Student: The target is histidinol dehydrogenase from Alphaproteobacteria, possibly a single domain of it: MFQLTSFEEIAGVTHGIEVLNPSLVARIRRAADQLNRHEIAAHLADAIIEAADAAHVRSFEEAQFGEASADAVVDCEYHDELAAAWSLVAAEHQLVSPDLLFGLDGLVH

The starting nanobody is: QVQLVESGGGLVQAGGSLRLSCAASGFSSNPRITAWYRQAPGKEREWVAAIVLFGFLIKYADSVKGRFTISRDNAKNTVYLQMNSLKPEDTAVYYCYVYSGSTYWGQGTQVTVSA

Folding the sequences together gives this model.
Amino acid sequence: MFQLTSFEEIAGVTHGIEVLNPSLVARIRRAADQLNRHEIAAHLADAIIEAADAAHVRSFEEAQFGEASADAVVDCEYHDELAAAWSLVAAEHQLVSPDLLFGLDGLVH
Amino acid sequence: QVQLVESGGGLVQAGGSLRLSCAASGFSSNPRITAWYRQAPGKEREWVAAIVLFGFLIKYADSVKGRFTISRDNAKNTVYLQMNSLKPEDTAVYYCYVYSGSTYWGQGTQVTVSA
């Protein structure tokens, strides 16, 4: 089971994404308001899986072709932002554990 | 469970052709990466050809460009490597590779190209 902690307790920065697109966040909040907690968790899990898949494709291209294609880079950026937005909304619905954000480097809350 | 089974390897004279197949059981969707690798005795496994980005990016190693063609038949869940103008230096065990959430390798099929 994947759990994320609140971004407010870490400098408000998802890795490599400092400011989320407000339109994207608003759209995901509206979608989440129509969902139960299991459905929100599923969307977050899917977003994280898609981001990991995009990262794997980018890494494969870099390793085998010497560089990543523009499409692979854009795909990574899109899915990273989507995963970050669902993480934020999941935190607002109390699906995010502080331990995930504060578990980096062994922090205890 | 996904299983990958290669076939089509064998012995062929230089200048000849072979078509390798990689049939997937449990292969239910368009994978993000499908590739062929090869390994000659005493050498590192090397990439040969790949289909990436849902089939729209196809790339080849320089040593096989113009001679080898990778393709996929989604209806049969099968990936092919058409190898033309074969050279003795193409002699290797050829491996099918698929990435779809996880990495999968086939068992390998021997290709031997005699002078």

Tutor: Every structure and binding outcome here is a prediction from a modeled interface, not a measurement.

Student: Numbering each chain sequentially, what happens with the binder substitutions I to V at position 33 and L to F at position 53?

Tutor: Predicted affinity is much lower. In the starting binder, I33 in CDR1 rests against target V57 and F60, while L53 in CDR2 only grazes the surface. The variant has no reliable pose, and the two effects cannot be separated.

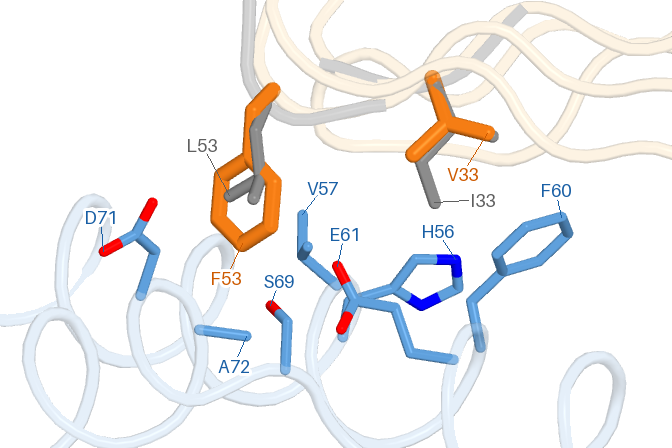
I to V at position 33 and L to F at position 53 are overlaid on the earlier pose near target V57, F60 and E61, with old side chains gray, new ones orange and target residues blue. The close-ups each come from a single predicted structure, whose polar contacts are dashed; a bond that most other predictions lack is treated as absent in the text.

Student: What about R to L at position 32 with Y to A at position 99?

Tutor: Predicted affinity decreases sharply. Binder R32 in CDR1 forms salt bridges with target E50, D53 and D75. Y99 in CDR3 hydrogen-bonds to target D53 and lies against H56. The new pose is uncertain, but losing both a complementary charge and a ring is plausibly costly.

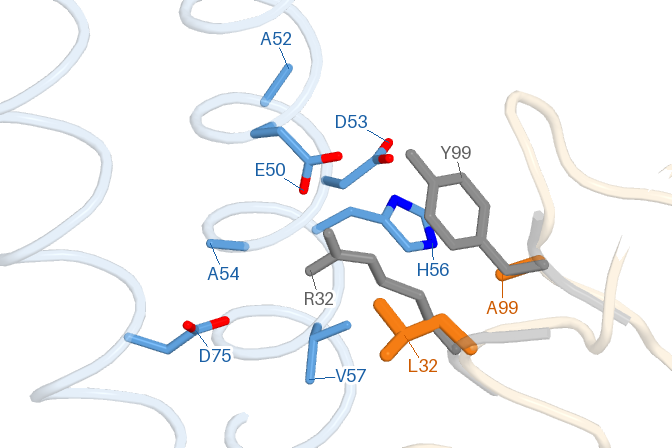
R to L at position 32 and Y to A at position 99 appear on the earlier pose beside target E50, D53, H56 and D75.

Student: And A to W at position 35 with G to R at position 101?

Tutor: The predicted effect is strongly negative. Binder A35 in CDR1 brushes target F60, and G101 in CDR3 brushes target D53. Tryptophan may be too bulky here, though a double substitution without a dependable pose cannot establish that.

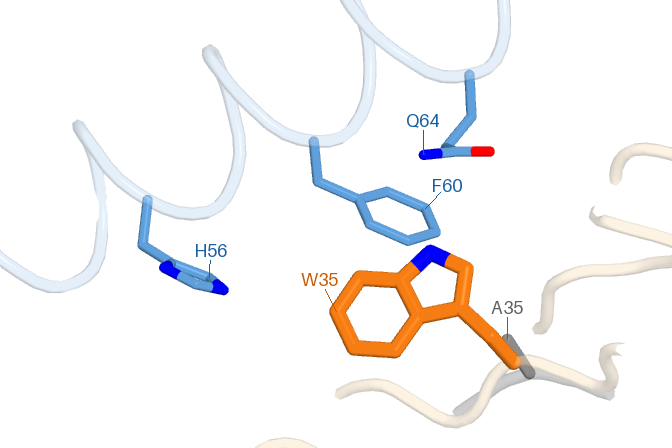
A to W at position 35 is placed on the earlier pose near target H56, F60 and Q64.

Student: What does Y to F at position 97 do?

Tutor: Predicted affinity is lower. This CDR3 tyrosine sits against target F60 and hydrogen-bonds to H56. Phenylalanine keeps the ring but lacks the hydroxyl, suggesting that the bond matters, although the variant's contacts are unresolved.

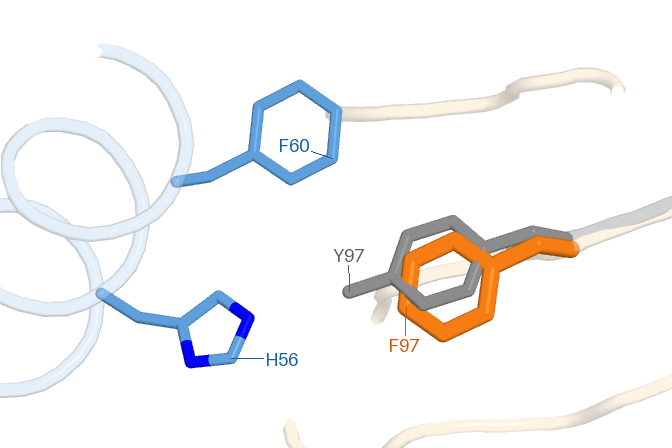
Y to F at position 97 is shown on the earlier pose with target H56 and F60.

Student: How about L to T at position 57 and G to K at position 101?

Tutor: Predicted affinity is essentially unchanged. In CDR2, leucine's packing against target F65 gives way to threonine's faint contact with E61 and F65. Lysine reaches target I49, where glycine only skims D53. A loss and a gain may cancel, and the starting design remains the running best.

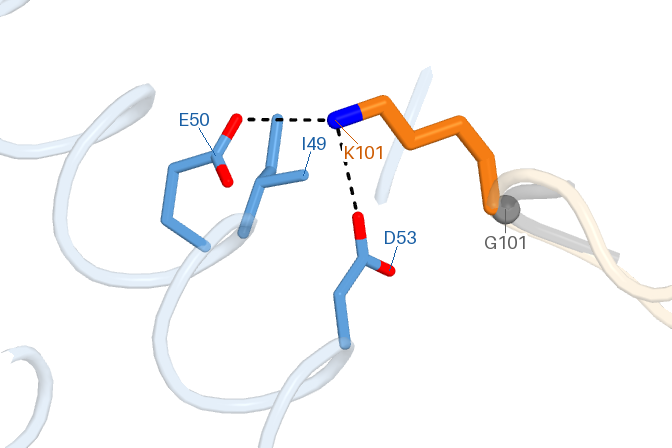
G to K at position 101 is shown with target I49, E50 and D53.

Student: What follows from L to V at position 53 with Y to L at position 99?

Tutor: Predicted affinity is far lower, and no trustworthy pose emerges. Binder L53 makes only glancing contacts, whereas Y99 engages target D53 and H56. Leucine may replace that flat ring poorly, but valine could contribute too.

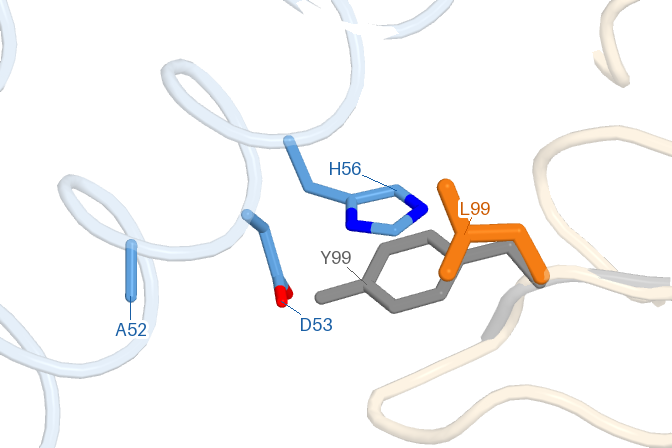
Y to L at position 99 is overlaid on the earlier pose near target A52, D53 and H56.

Student: And R to K at position 32 with V to I at position 52?

Tutor: Predicted affinity decreases. Lysine stays positive but may not span the target's acidic residues as arginine's broad guanidinium group does. Isoleucine enlarges a CDR2 side chain already nestled against target F60, E61 and F65. Either could be responsible, and the pose is doubtful.

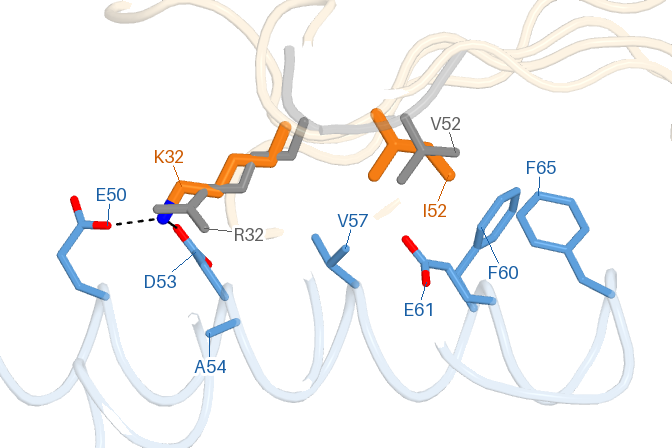
R to K at position 32 and V to I at position 52 appear with target E50, D53, F60 and F65.

Student: What about T to S at position 103?

Tutor: The predicted effect is negative. This CDR3 threonine has only marginal contact with target H56, and the serine variant cannot be placed reliably. The contacts do not explain why losing a methyl group matters.

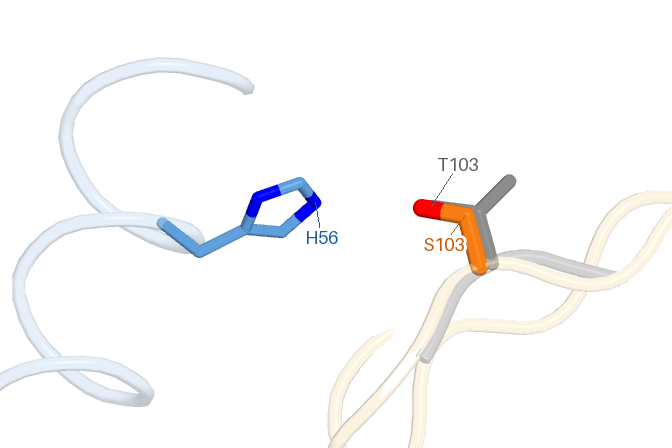
T to S at position 103 is shown beside target H56.

Student: What does I to V at position 33 do alone?

Tutor: Predicted affinity decreases greatly. Valine is just one carbon smaller, so isoleucine's reach toward target V57 and F60 appears important, though the new pose is unsettled. This substitution could by itself account for the first variant's result.

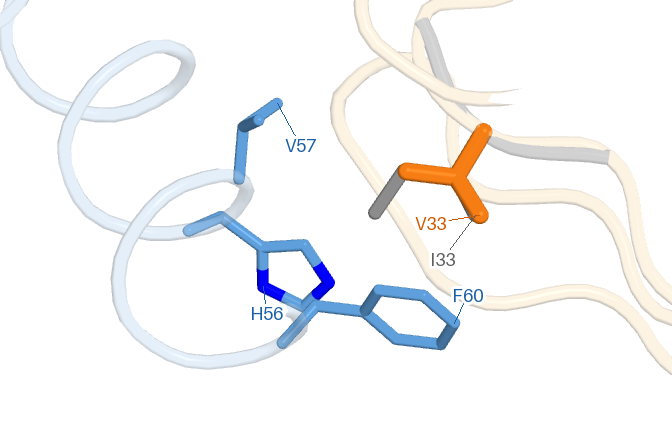
I to V at position 33 is drawn on the earlier pose with target H56, V57 and F60.

Student: How does A to Y at position 50 fare with Y to H at position 99?

Tutor: Predicted affinity is much lower, without a dependable pose. The small A50 in CDR2 fits against target F60 and F65, where tyrosine may crowd the interface. Histidine could also disturb the packing against target D53 and H56.

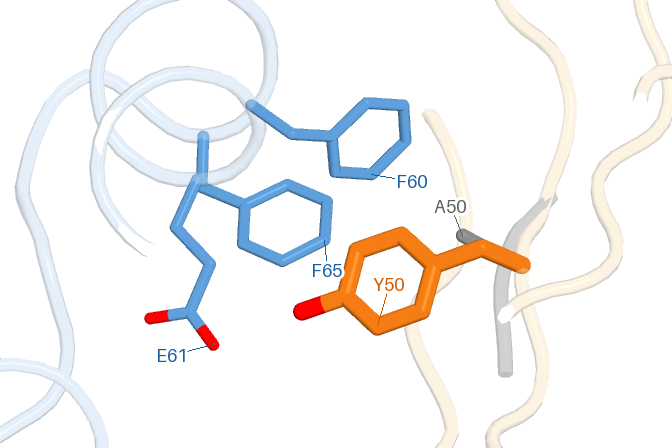
A to Y at position 50 is overlaid on the earlier pose near target F60, E61 and F65.

Student: And S to A at position 100 with G to R at position 101?

Tutor: Predicted affinity increases, and this variant becomes the running best. Binder position 100 has no consistent target contact before or after. R101, however, replaces glycine's light touch with salt bridges to target E50 and D53 and packing against I49 and D53. Charge complementarity is the likely reason, although arginine is not isolated here. It also makes tryptophan the likelier problem in the earlier pairing.

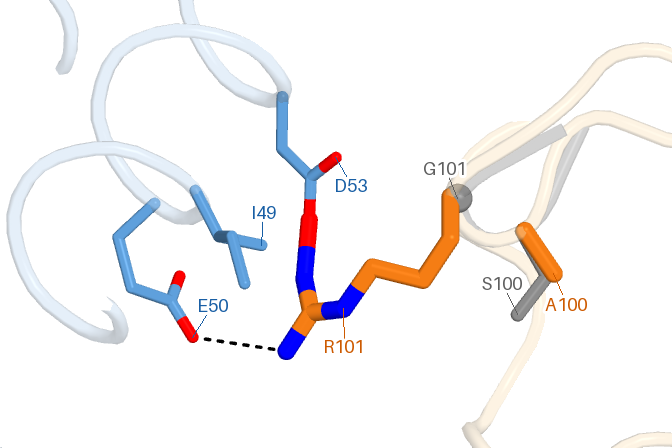
S to A at position 100 and G to R at position 101 appear with target I49, E50 and D53.

Student: What about Y to F at position 99 with T to E at position 103?

Tutor: The predicted effect is neutral, so neither is kept. Binder F99 loses the hydrogen bond to target D53 but still lies against D53 and H56, while binder E103 gains packing on that histidine. The ring may matter more than its hydroxyl, unless glutamate is compensating.

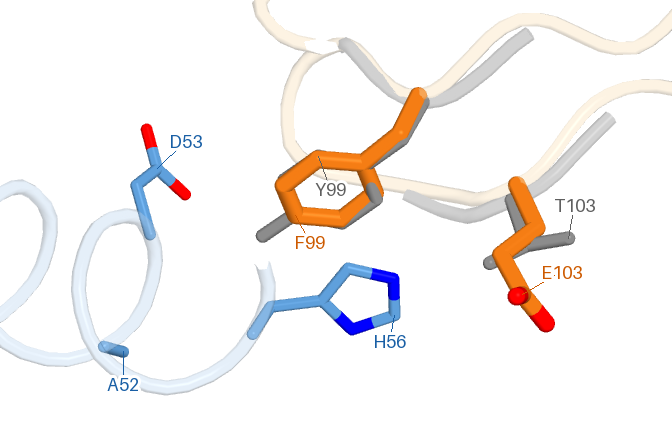
Y to F at position 99 and T to E at position 103 appear with target A52, D53 and H56.

Student: What does V to I at position 52 do alone?

Tutor: Predicted affinity is far lower. Valine's site against target F60, E61 and F65 seems to leave little room for another carbon, though the variant's placement is uncertain. That fits the earlier decrease involving this substitution.

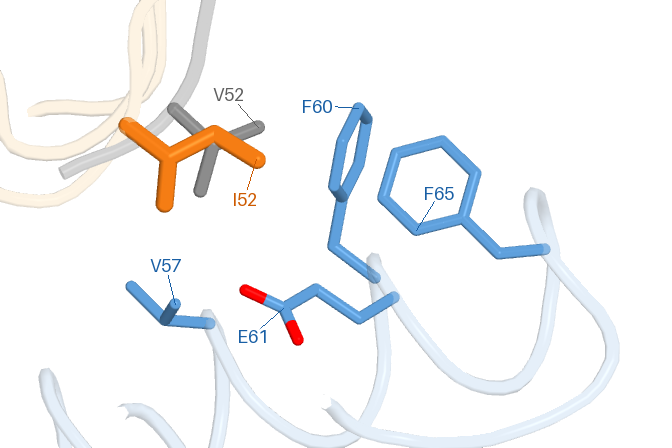
V to I at position 52 is shown among target V57, F60, E61 and F65.

Student: And L to S at position 53?

Tutor: Predicted affinity is higher, and serine joins the running best. Just before this substitution, binder L53 leans on target V57, whereas serine merely grazes target E61. The contacts do not explain the gain, though a small polar group may suit these acidic surroundings.

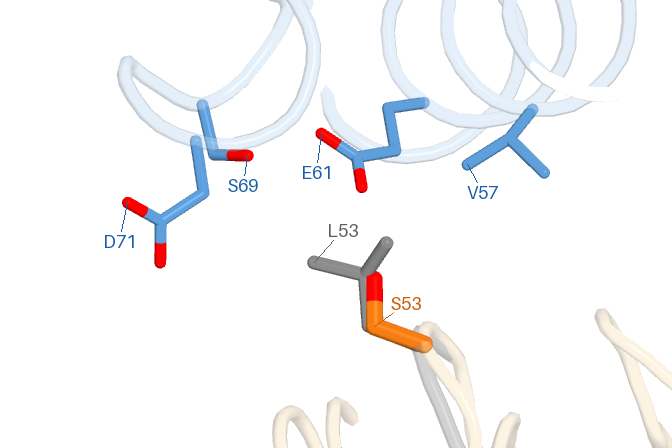
L to S at position 53 is shown near target V57, E61, S69 and D71.

Student: How about Y to N at position 97 with R to K at position 101?

Tutor: The predicted effect is strongly negative, and the new contacts are unclear. Asparagine removes the ring that meets target F60 and may be too short to reach H56. Lysine may not reproduce arginine's bridges to target E50 and D53. Their separate costs are unknown.

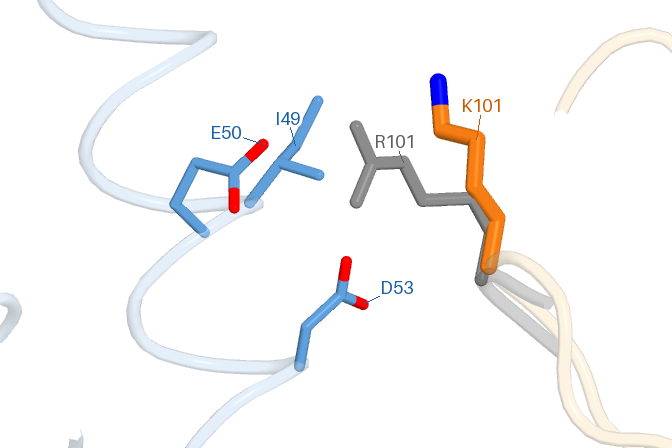
R to K at position 101 is placed on the earlier pose beside target I49, E50 and D53.

Student: What happens with F to V at position 54 and L to I at position 57?

Tutor: The predicted effect is positive, and both enter the running best. In CDR2, F54 has no stable target contact, but valine settles against target D71 and D75. Isoleucine, like the leucine it replaces, skims target E61 and F65, and now also S69. Binder V52 loses its packing against target E61. The smaller residue at position 54 may seat the loop better, but neither substitution is isolated.

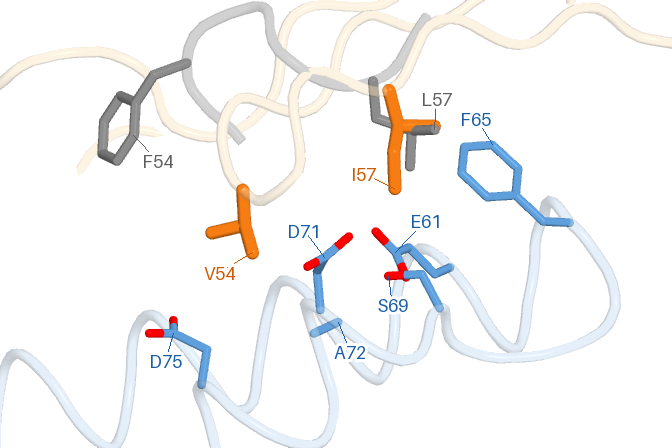
F to V at position 54 and L to I at position 57 appear with target E61, F65, S69, D71 and D75.

Student: And I to L at position 57 with R to G at position 101?

Tutor: Predicted affinity decreases. Leucine makes fuller contact with target F65, but glycine gives up the salt bridges to target E50 and D53 and the packing against I49. This supports a role for arginine, although both positions change together.

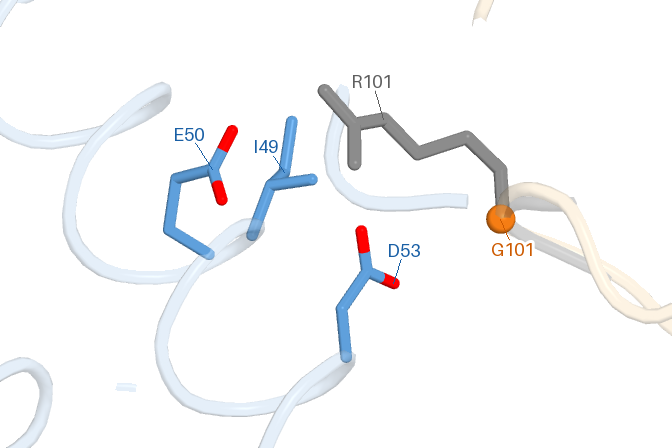
R to G at position 101 is shown with target I49, E50 and D53.

Student: What about I to F at position 57?

Tutor: Predicted affinity is lower. Phenylalanine turns light contact with target E61 and F65 into packing, but binder Y37 loses its hydrogen bond to target Q64. Binder A50 and V52 also lose their packing against target F65 and F60, respectively. The larger ring may gain its contacts by displacing its neighbors.

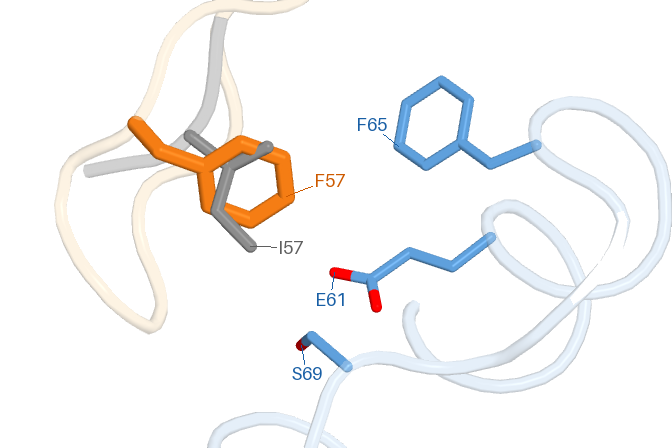
I to F at position 57 is shown with target E61, F65 and S69.

Student: Which design is best overall?

Tutor: It carries L to S at position 53, F to V at position 54, L to I at position 57, S to A at position 100 and G to R at position 101. Its predicted affinity is much higher than the starting design's, and its interface is modeled with confidence.

Its sequence is: QVQLVESGGGLVQAGGSLRLSCAASGFSSNPRITAWYRQAPGKEREWVAAIVSVGFIIKYADSVKGRFTISRDNAKNTVYLQMNSLKPEDTAVYYCYVYARSTYWGQGTQVTVSA

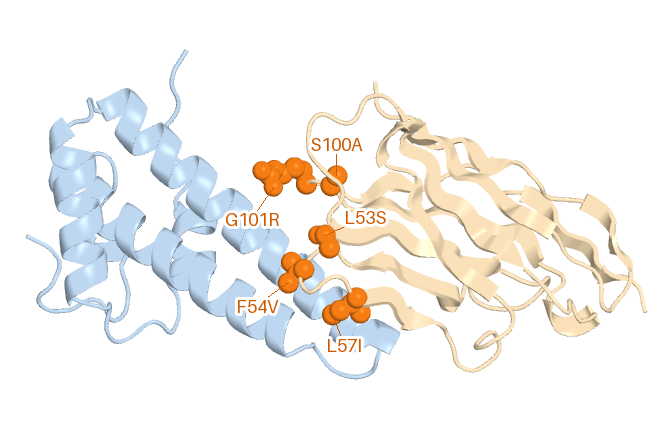
The final complex shows the target in pale blue and the binder in pale orange, with side chains that differ from the start as orange spheres.

Student: What does this target want from a binder?

Tutor: The predictions favor arginines at binder positions 32 and 101, facing the acidic E50 and D53 on the target's helix. They favor tyrosine at binder position 97, meeting target H56 and F60, and tyrosine or perhaps phenylalanine at 99.

Against the target's hydrophobic V57, F60 and F65, they favor closely sized side chains: binder I33, A50 and V52. The binder's framework residues Y37, W47 and K59 extend that surface over target F60, Q64 and F65. In CDR2, the preferred combination is a small polar S53 with aliphatic V54 and I57.

The predictions argue against shortening binder I33 or T103, enlarging V52, removing the hydroxyl of Y97 or placing phenylalanine at 57. Bulky rings at 35 and 50 also look unfavorable, though that evidence comes only from paired substitutions.